# Side-chain changes in a minibinder against a Calditrichota ferredoxin

The target was the non-heme iron oxygenase ferredoxin subunit from Calditrichota.

Target sequence: MGKWIEVAPEAEFTETVRVVEYDGEEIAVFRLEDGFYAINNICSHAEAPLAEGEVIDGCIVECPLHGAQFDIRTGQNLSFPAVVPVKSYPTKVENGIVYVEVED

Starting binder sequence: NLLREPRRSTFTLPGGITAAVELRNGQLTIVFSGFSDSQIDSLKRYAEEYFEERGFEIIDPEDAFDIQEEEGKKYFVAMARNEELYALAHQ

The predicted pose of the binder on its target:
């Protein structure tokens, strides 16, 4: 069971990524060509913010610290030094507002 | 460019320990699995020697060694960098 947390109005996504915090979790919310996707902001290899990483091919984020790559849509780790995925979170847009679902 | 394309290999160590190695952008990462906690120090020394023999240096010791865990399976991750290869990959 979870709850929906407001991220930002869709029209205000002037950057490709926004970060929200809930109960000690940082969540990076990415605007991609096909929608919004959310993953934990903290790289599974080292505590580095994925929201600050380069987005590659419109769907991969590269951790800024040691270059571990993750699939933005699923959180799946794609390259070493990451060997485990990061958590992914459902998103939705209602009345022009982007939301992310977190565990309550 | 072969320097920027990832190269991976795997091998086994005594006791059923699996090692997977990836070279990418001048960074060499070794991931061990199948070890017990008592073996971590020996795996660290193994990785240090492996890097040294190949011209790779540990740049940030605080980040060079890490334990990652998923679904009860532990991974010991070690990484190092070759300065010349890293610079070439980032030109």

None of these binders was made or assayed, so every structure and binding effect is a prediction.

## E22H

The E22H variant was expected to be a much weaker binder than the starting design, which remained the parent sequence. On binder strand 2, Glu22 had rested against target Phe80 and hydrogen-bonded to its backbone. A carboxylate is a good acceptor for a backbone NH, and the shorter, stiffer histidine probably could not take its place. The variant had no reliable bound structure in which to check this.

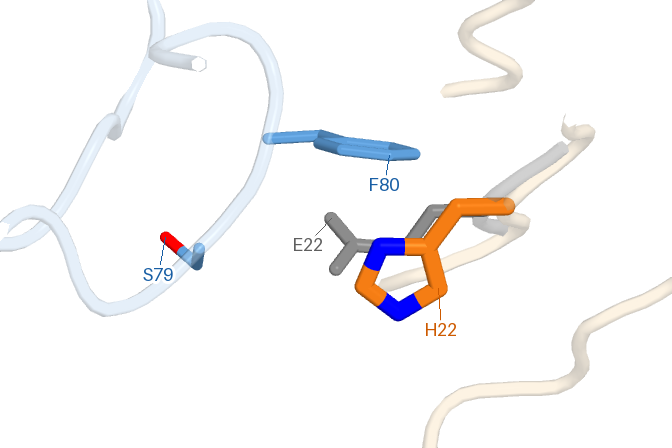
E22H beside target Ser79 and Phe80, with the old side chain in gray, the new one in orange and target residues in blue. Throughout, dashed lines are the polar contacts of just the one model drawn; the text goes by what most predictions agree on, which may be fewer bonds.

## R24S/M79N

Combining R24S with M79N was expected to give a weaker binder, and neither change was kept. Binder Arg24, on strand 2, had formed a salt bridge with target Glu62 and hydrogen bonds to Ser79 and the backbones of Gly67 and Phe80. Binder Met79, on strand 5, had lain against target His45, His66 and Pro81. Serine lacks arginine's reach and charge, and asparagine is a poor substitute for a nonpolar chain. Either could have mattered, but the variant could not be placed with confidence.

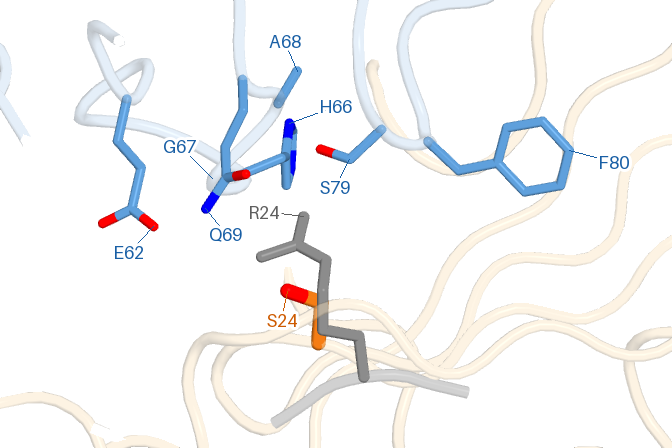
R24S near target Glu62, Gly67, Ser79 and Phe80.

## R8Y/Q27H

With R8Y and Q27H, predicted binding was about the same, and the parent sequence stood. On binder strand 1, Arg8 had leaned on target Phe80, whereas Tyr8 found no lasting partner. On strand 3, His27 only grazed target His66, whose backbone had hydrogen-bonded to Gln27. Binder Met79 also lost contact with target His45. New hydrogen bonds, from binder Asp60 to target His66 and from the binder's Asp63 backbone to target His45, may have offset these losses.

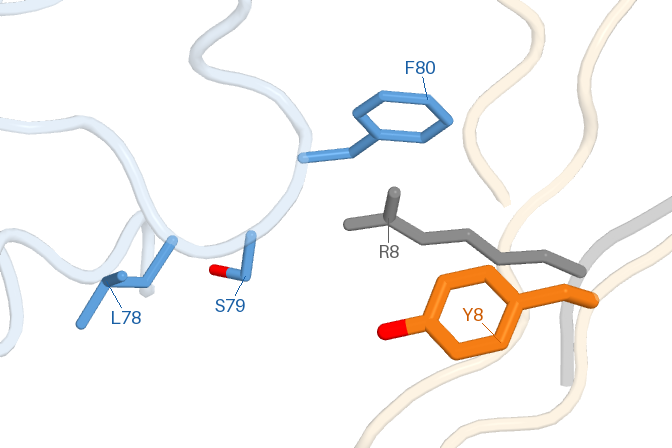
R8Y near target Leu78, Ser79 and Phe80.

## E22I/Q68N

A much weaker binder was expected from E22I/Q68N, so it was set aside. Binder Gln68, on strand 4, had fitted against target His45 and Val83 while hydrogen-bonding to the backbones of Pro81 and Val83. Asparagine retains the amide but is one carbon shorter, and isoleucine cannot reproduce the bond from binder Glu22 to target Phe80. Both changes plausibly broke links to the target's main chain, although no dependable complex emerged to show it.

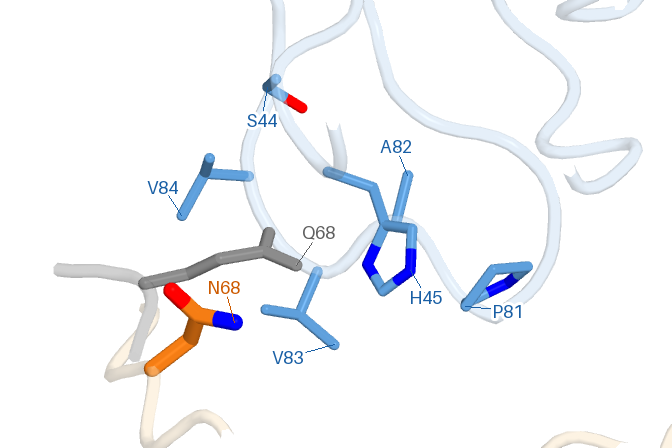
Q68N among target His45, Pro81, Val83 and their neighbors.

## Q68R/V77F

The Q68R/V77F variant was expected to be a far weaker binder and was dropped. Binder Val77, on strand 5, had sat against target Pro81 and Val83, the same residues whose backbones binder Gln68 engaged. Enlarging both side chains may have crowded this patch, and arginine cannot accept a hydrogen bond as glutamine can. The binding geometry was uncertain, and the effects of the two changes could not be separated.

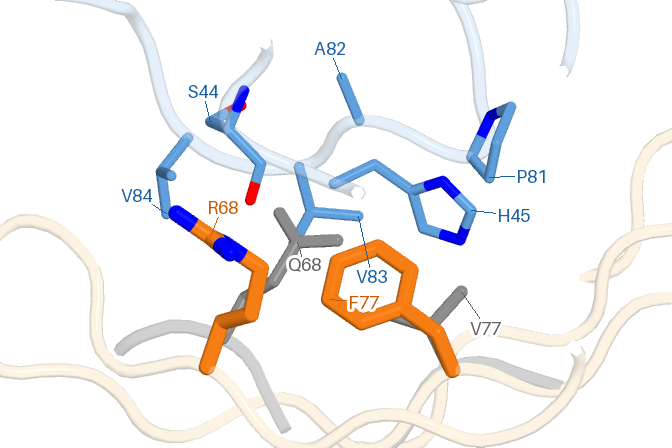
Q68R/V77F laid onto the parent's pose, near target His45, Pro81 and Val83.

## V21Y/E22W

Together, V21Y and E22W were expected to make a much weaker binder, leaving the parent sequence unchanged. Both lay on binder strand 2, where Val21 had only brushed target Phe80 and Glu22 had bonded to its backbone. No convincing bound arrangement was found. Losing the carboxylate could account for the result, as with E22H, although the two large rings may have contributed.

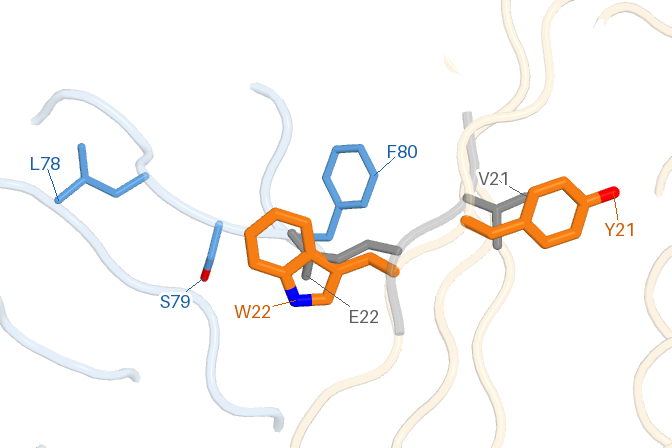
V21Y/E22W beside target Leu78, Ser79 and Phe80.

## D63E/M79I

The D63E/M79I variant was expected to bind about as well as the parent sequence and was not adopted. In a binder loop, the longer Glu63 kept Asp63's contact with target His66 and added a hydrogen bond to it. Binder Gln27 also settled against that histidine. Binder Ile79 retained methionine's packing with target His66 and Pro81 but no longer reached His45. These gains and losses were apparently minor or balanced.

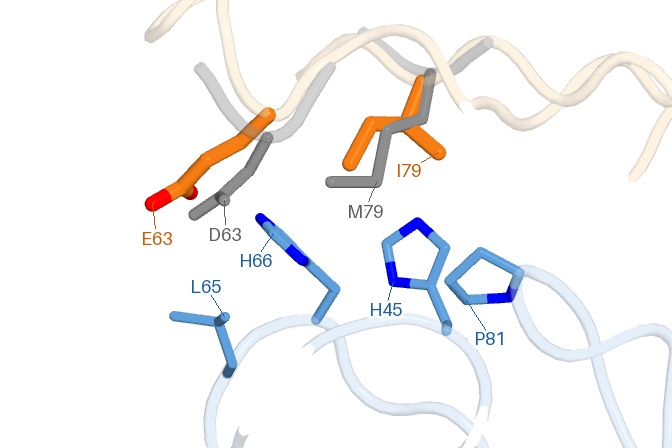
D63E/M79I with target His45, Leu65, His66 and Pro81.

## R24T/T29L

Pairing R24T with T29L was expected to produce a far weaker binder, and the pair was discarded. Binder Thr29, on strand 3, had nestled against target Phe80 and Pro81, where leucine may have been too bulky. Threonine at binder position 24 was probably too short to span target Glu62, Gly67 and Phe80 as arginine had. Without a trustworthy structure, both explanations remained tentative.

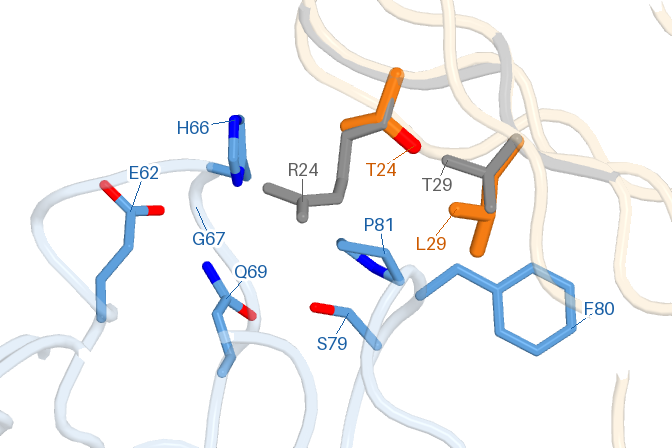
R24T/T29L laid onto the parent's pose, near target Glu62, Gly67, Phe80 and Pro81.

## D66T

The D66T variant was expected to be a stronger binder and became the parent sequence. On binder strand 4, Thr66 lay against target His45, as aspartate had. Hydrogen bonds appeared elsewhere, between binder Asp60 and target His66 and between the binder's Asp63 backbone and target His45. The same bonds had accompanied R8Y/Q27H without a net gain, so they may not have been the whole explanation. Threonine favors β-strands more than aspartate does, and it may have steadied the strand while offering the histidine a less polar surface.

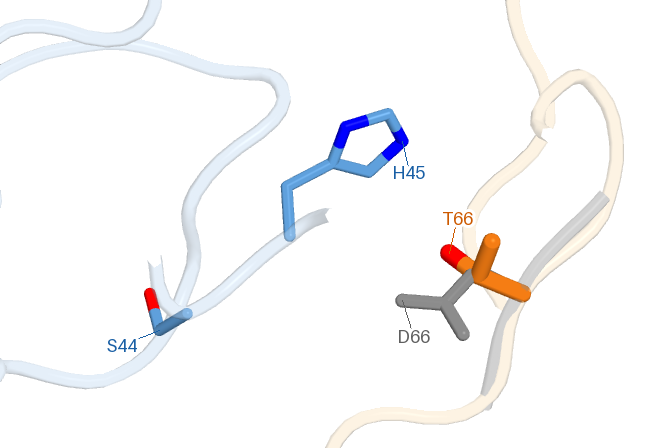
D66T beside target Ser44 and His45.

## V21T/N25R

Adding V21T and N25R was expected to give a stronger binder, and both were carried forward with D66T. Binder Thr21, like valine, made only glancing contact with target Phe80. At loop position 25 of the binder, neither asparagine nor arginine engaged the target consistently. The contacts did not explain the gain or show which change produced it.

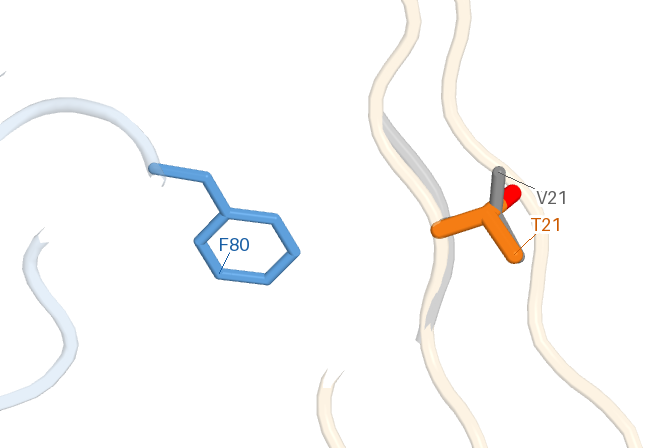
V21T near target Phe80.

## R24L

On its own, R24L was expected to yield a weaker binder and was not retained. Binder Leu24 merely skimmed target Gln69 and Ser79, giving up arginine's salt bridge to Glu62 and its hydrogen bonds to Gly67, Ser79 and Phe80. Binder Gln68 also lost a bond that it made to the target's Val84 backbone in this parent. The site appeared to need a long, charged hydrogen-bond donor, for which nonpolar bulk was no substitute.

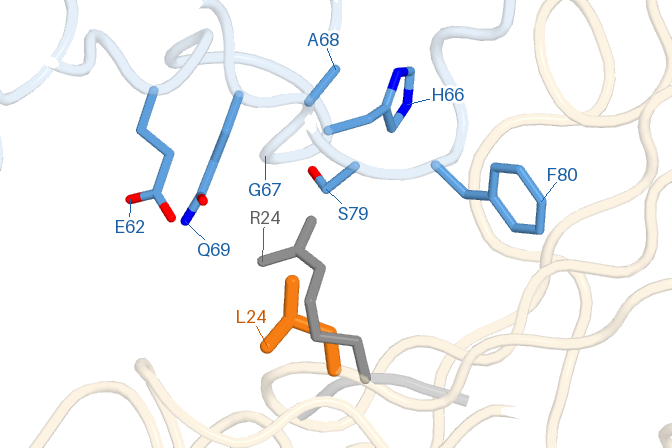
R24L among target Glu62, Gly67, Gln69, Ser79 and Phe80.

## E70D

Expected binding was essentially unchanged by E70D, so the parent sequence kept glutamate. On binder strand 4, Glu70 had touched target Val84 and Pro85, whereas the shorter Asp70 reached only Val84. The contact between an acidic side chain and the proline seemed to contribute little.

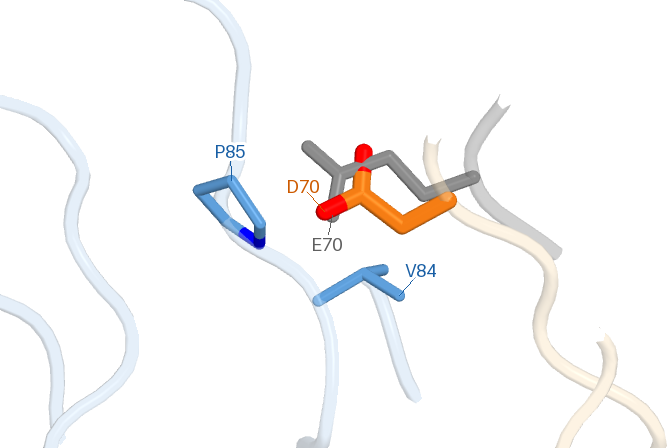
E70D beside target Val84 and Pro85.

## T29Y

The T29Y variant was expected to be a weaker binder and was passed over. Binder Tyr29 still met target Phe80 and Pro81, and it added a hydrogen bond to the His66 backbone. However, binder Arg24 lost its salt bridge to target Glu62, binder Asp63 parted from target Ala46, and binder Gln68 lost its bond to the target's Val84 backbone. Accommodating the ring probably shifted the interface at a cost greater than the new bond repaid.

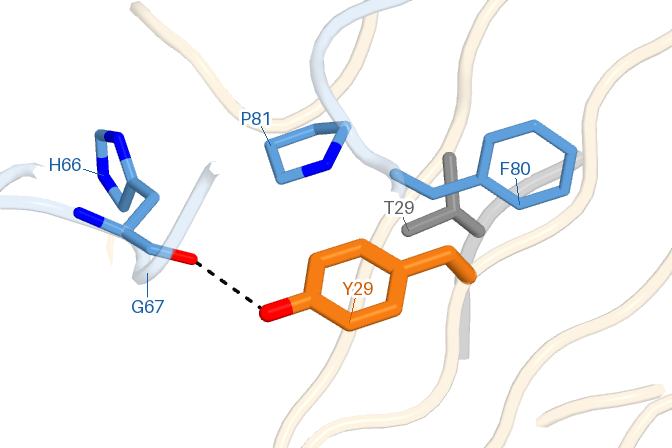
T29Y with target His66, Gly67, Phe80 and Pro81.

## P6I

The P6I variant was expected to be neither a stronger nor a weaker binder, and proline stayed. Neither residue made sustained contact with the target from this binder loop, which was consistent with the neutral result.

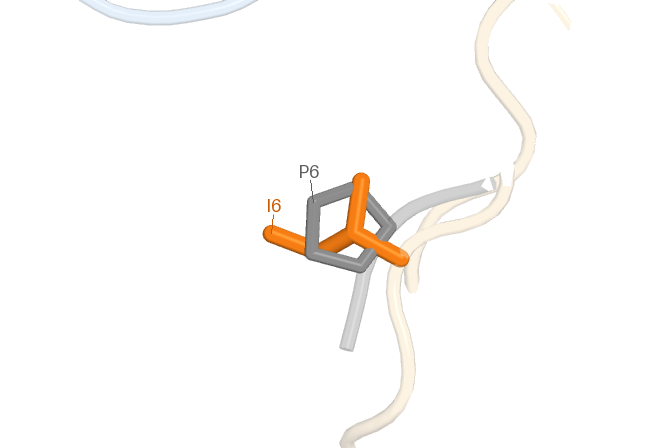
P6I, with no target residue close enough to be drawn.

## E70Y/M79I

A stronger binder was expected from E70Y/M79I, and both changes entered the parent sequence. Binder Tyr70 lay against target Val84 and Pro85, as glutamate had, while binder Ile79 kept target His66 and Pro81 but released His45. Hydrogen bonds were lost between the binder's Asp63 backbone and target His45, and between binder Gln68 and the target's Val84 backbone.

An aromatic ring generally suits valine and proline better than a carboxylate does, and M79I had earlier been part of a neutral pair. Tyrosine was thus a plausible contributor, but neither change was examined alone, so the gain belonged to the pair.

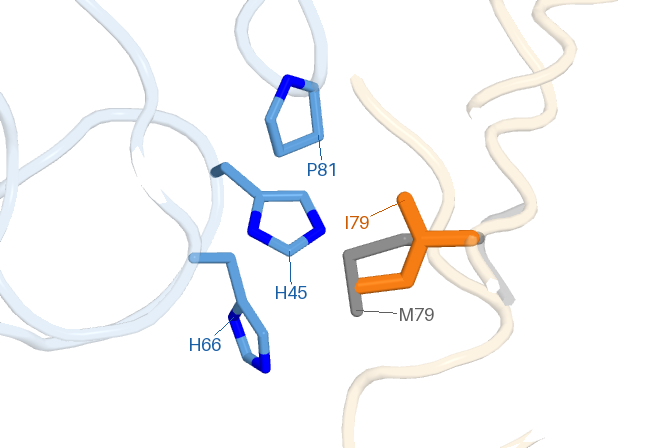
M79I near target His45, His66 and Pro81.

## E22I/Q68S

The E22I/Q68S variant was expected to be a much weaker binder and was rejected. Binder Ile22 still touched target Phe80 but lost the backbone hydrogen bond and the contact with Ser79. Binder Ser68 scarcely reached target Val83 and Val84, forfeiting glutamine's bonds to the Pro81 and Val83 backbones.

Other links failed too, including the bonds from binder Arg24 and Arg81 to the backbones of target Phe80 and Leu65, respectively, and the contact of binder Thr66 with target His45. Binder Gln27 gained packing against target His66, but packing apparently could not replace the bonds to the main chain.

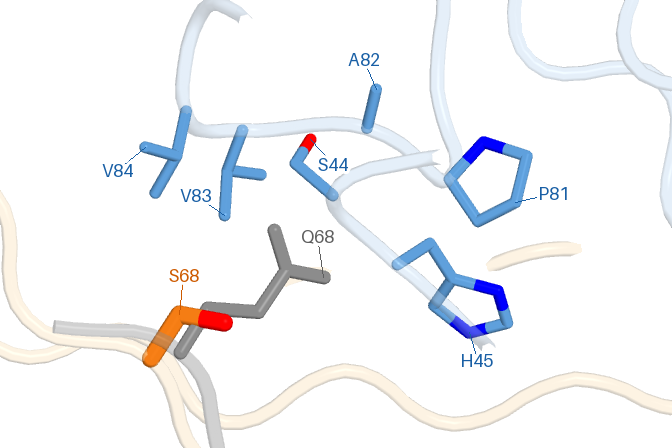
Q68S near target His45, Pro81, Val83 and Val84.

## R8F/R24S

Introducing R8F with R24S was expected to make a far weaker binder, and neither was carried forward. In this parent, binder Arg8 only grazed target Leu78, and Phe8 had no persistent contact. Binder Ser24 lost arginine's whole polar network and its packing against target Gln69. Renewed contact between binder Gln68 and target His45 did not compensate. Given the result for R24L, losing Arg24 was the likelier cause, although R8F may have added to it.

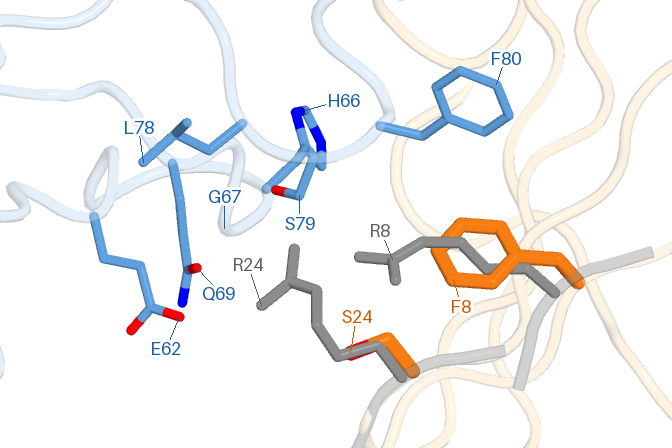
R8F/R24S with target Glu62, Gly67, Gln69, Leu78, Ser79 and Phe80.

## E69H

The E69H variant was expected to be a comparable binder, and the parent sequence was retained. On binder strand 4, glutamate and histidine alike made only marginal contact with target Val84. Binder Thr66 lost its packing against target His45, with no evident net cost.

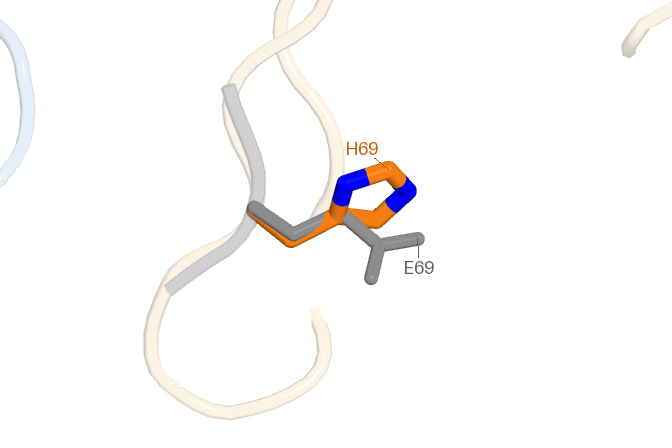
E69H, with no target residue near enough to appear.

## T29W

With T29W, a much weaker binder was expected, and threonine was kept. Binder Thr29 had fitted against target Phe80 and Pro81, but the tryptophan variant could not be positioned reliably. Tyrosine had been unfavorable here and the larger tryptophan was more so, suggesting that space was limited.

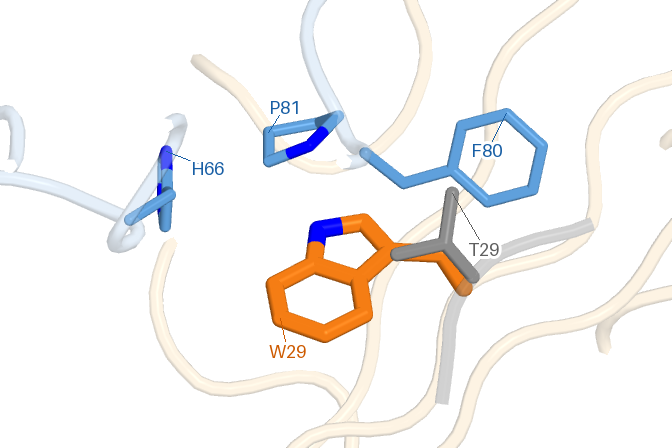
T29W beside target His66, Phe80 and Pro81.

## V21T/N25R/D66T/E70Y/M79I

The best design overall carried these five changes. It was expected to be a much stronger binder than the starting design, and its interface was modelled with confidence.

Final binder sequence: NLLREPRRSTFTLPGGITAATELRRGQLTIVFSGFSDSQIDSLKRYAEEYFEERGFEIIDPEDAFTIQEYEGKKYFVAIARNEELYALAHQ

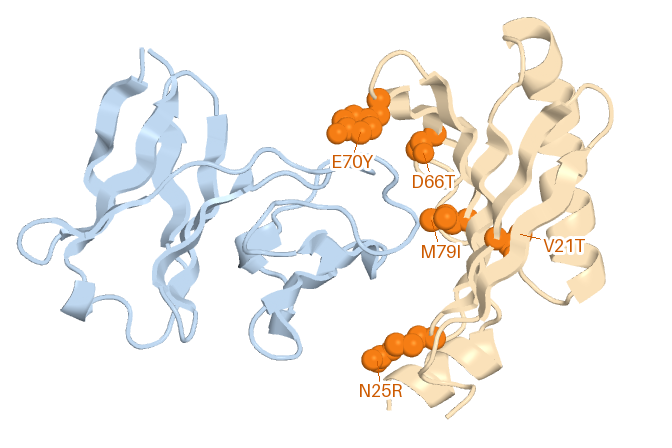
The whole final complex, with the target in pale blue, the binder in pale orange and side chains that differ from the start as orange spheres.

The predictions favored a binder whose strands presented long polar side chains to the target's backbone, especially along the loop from Ser79 to Pro85. Binder Glu22 bonded to target Phe80, and binder Gln68 to target Pro81 and Val83. Binder Arg24 joined that loop to target Gly67 and the charge of Glu62. Every variant that replaced one of these three binder residues was predicted to be weaker, although Gln68 was never changed alone.

Beside them, the favored design placed compact side chains, binder Ala20, Thr29, Val31 and Val77, against the nonpolar surface of target Phe80, Pro81 and Val83. Farther out, the predictions preferred threonine to aspartate at binder position 66, next to target His45. They also favored binder Tyr70 over target Val84 and Pro85, together with binder Ile79 against target His66 and Pro81. The binder's Thr21 and Arg25 helped as a pair, for reasons the contacts did not reveal.

The changes to avoid, on these predictions, were those that removed the reach or hydrogen-bonding pattern of binder positions 22, 24 and 68, and those that put a large ring at position 29 or, less certainly, at position 77.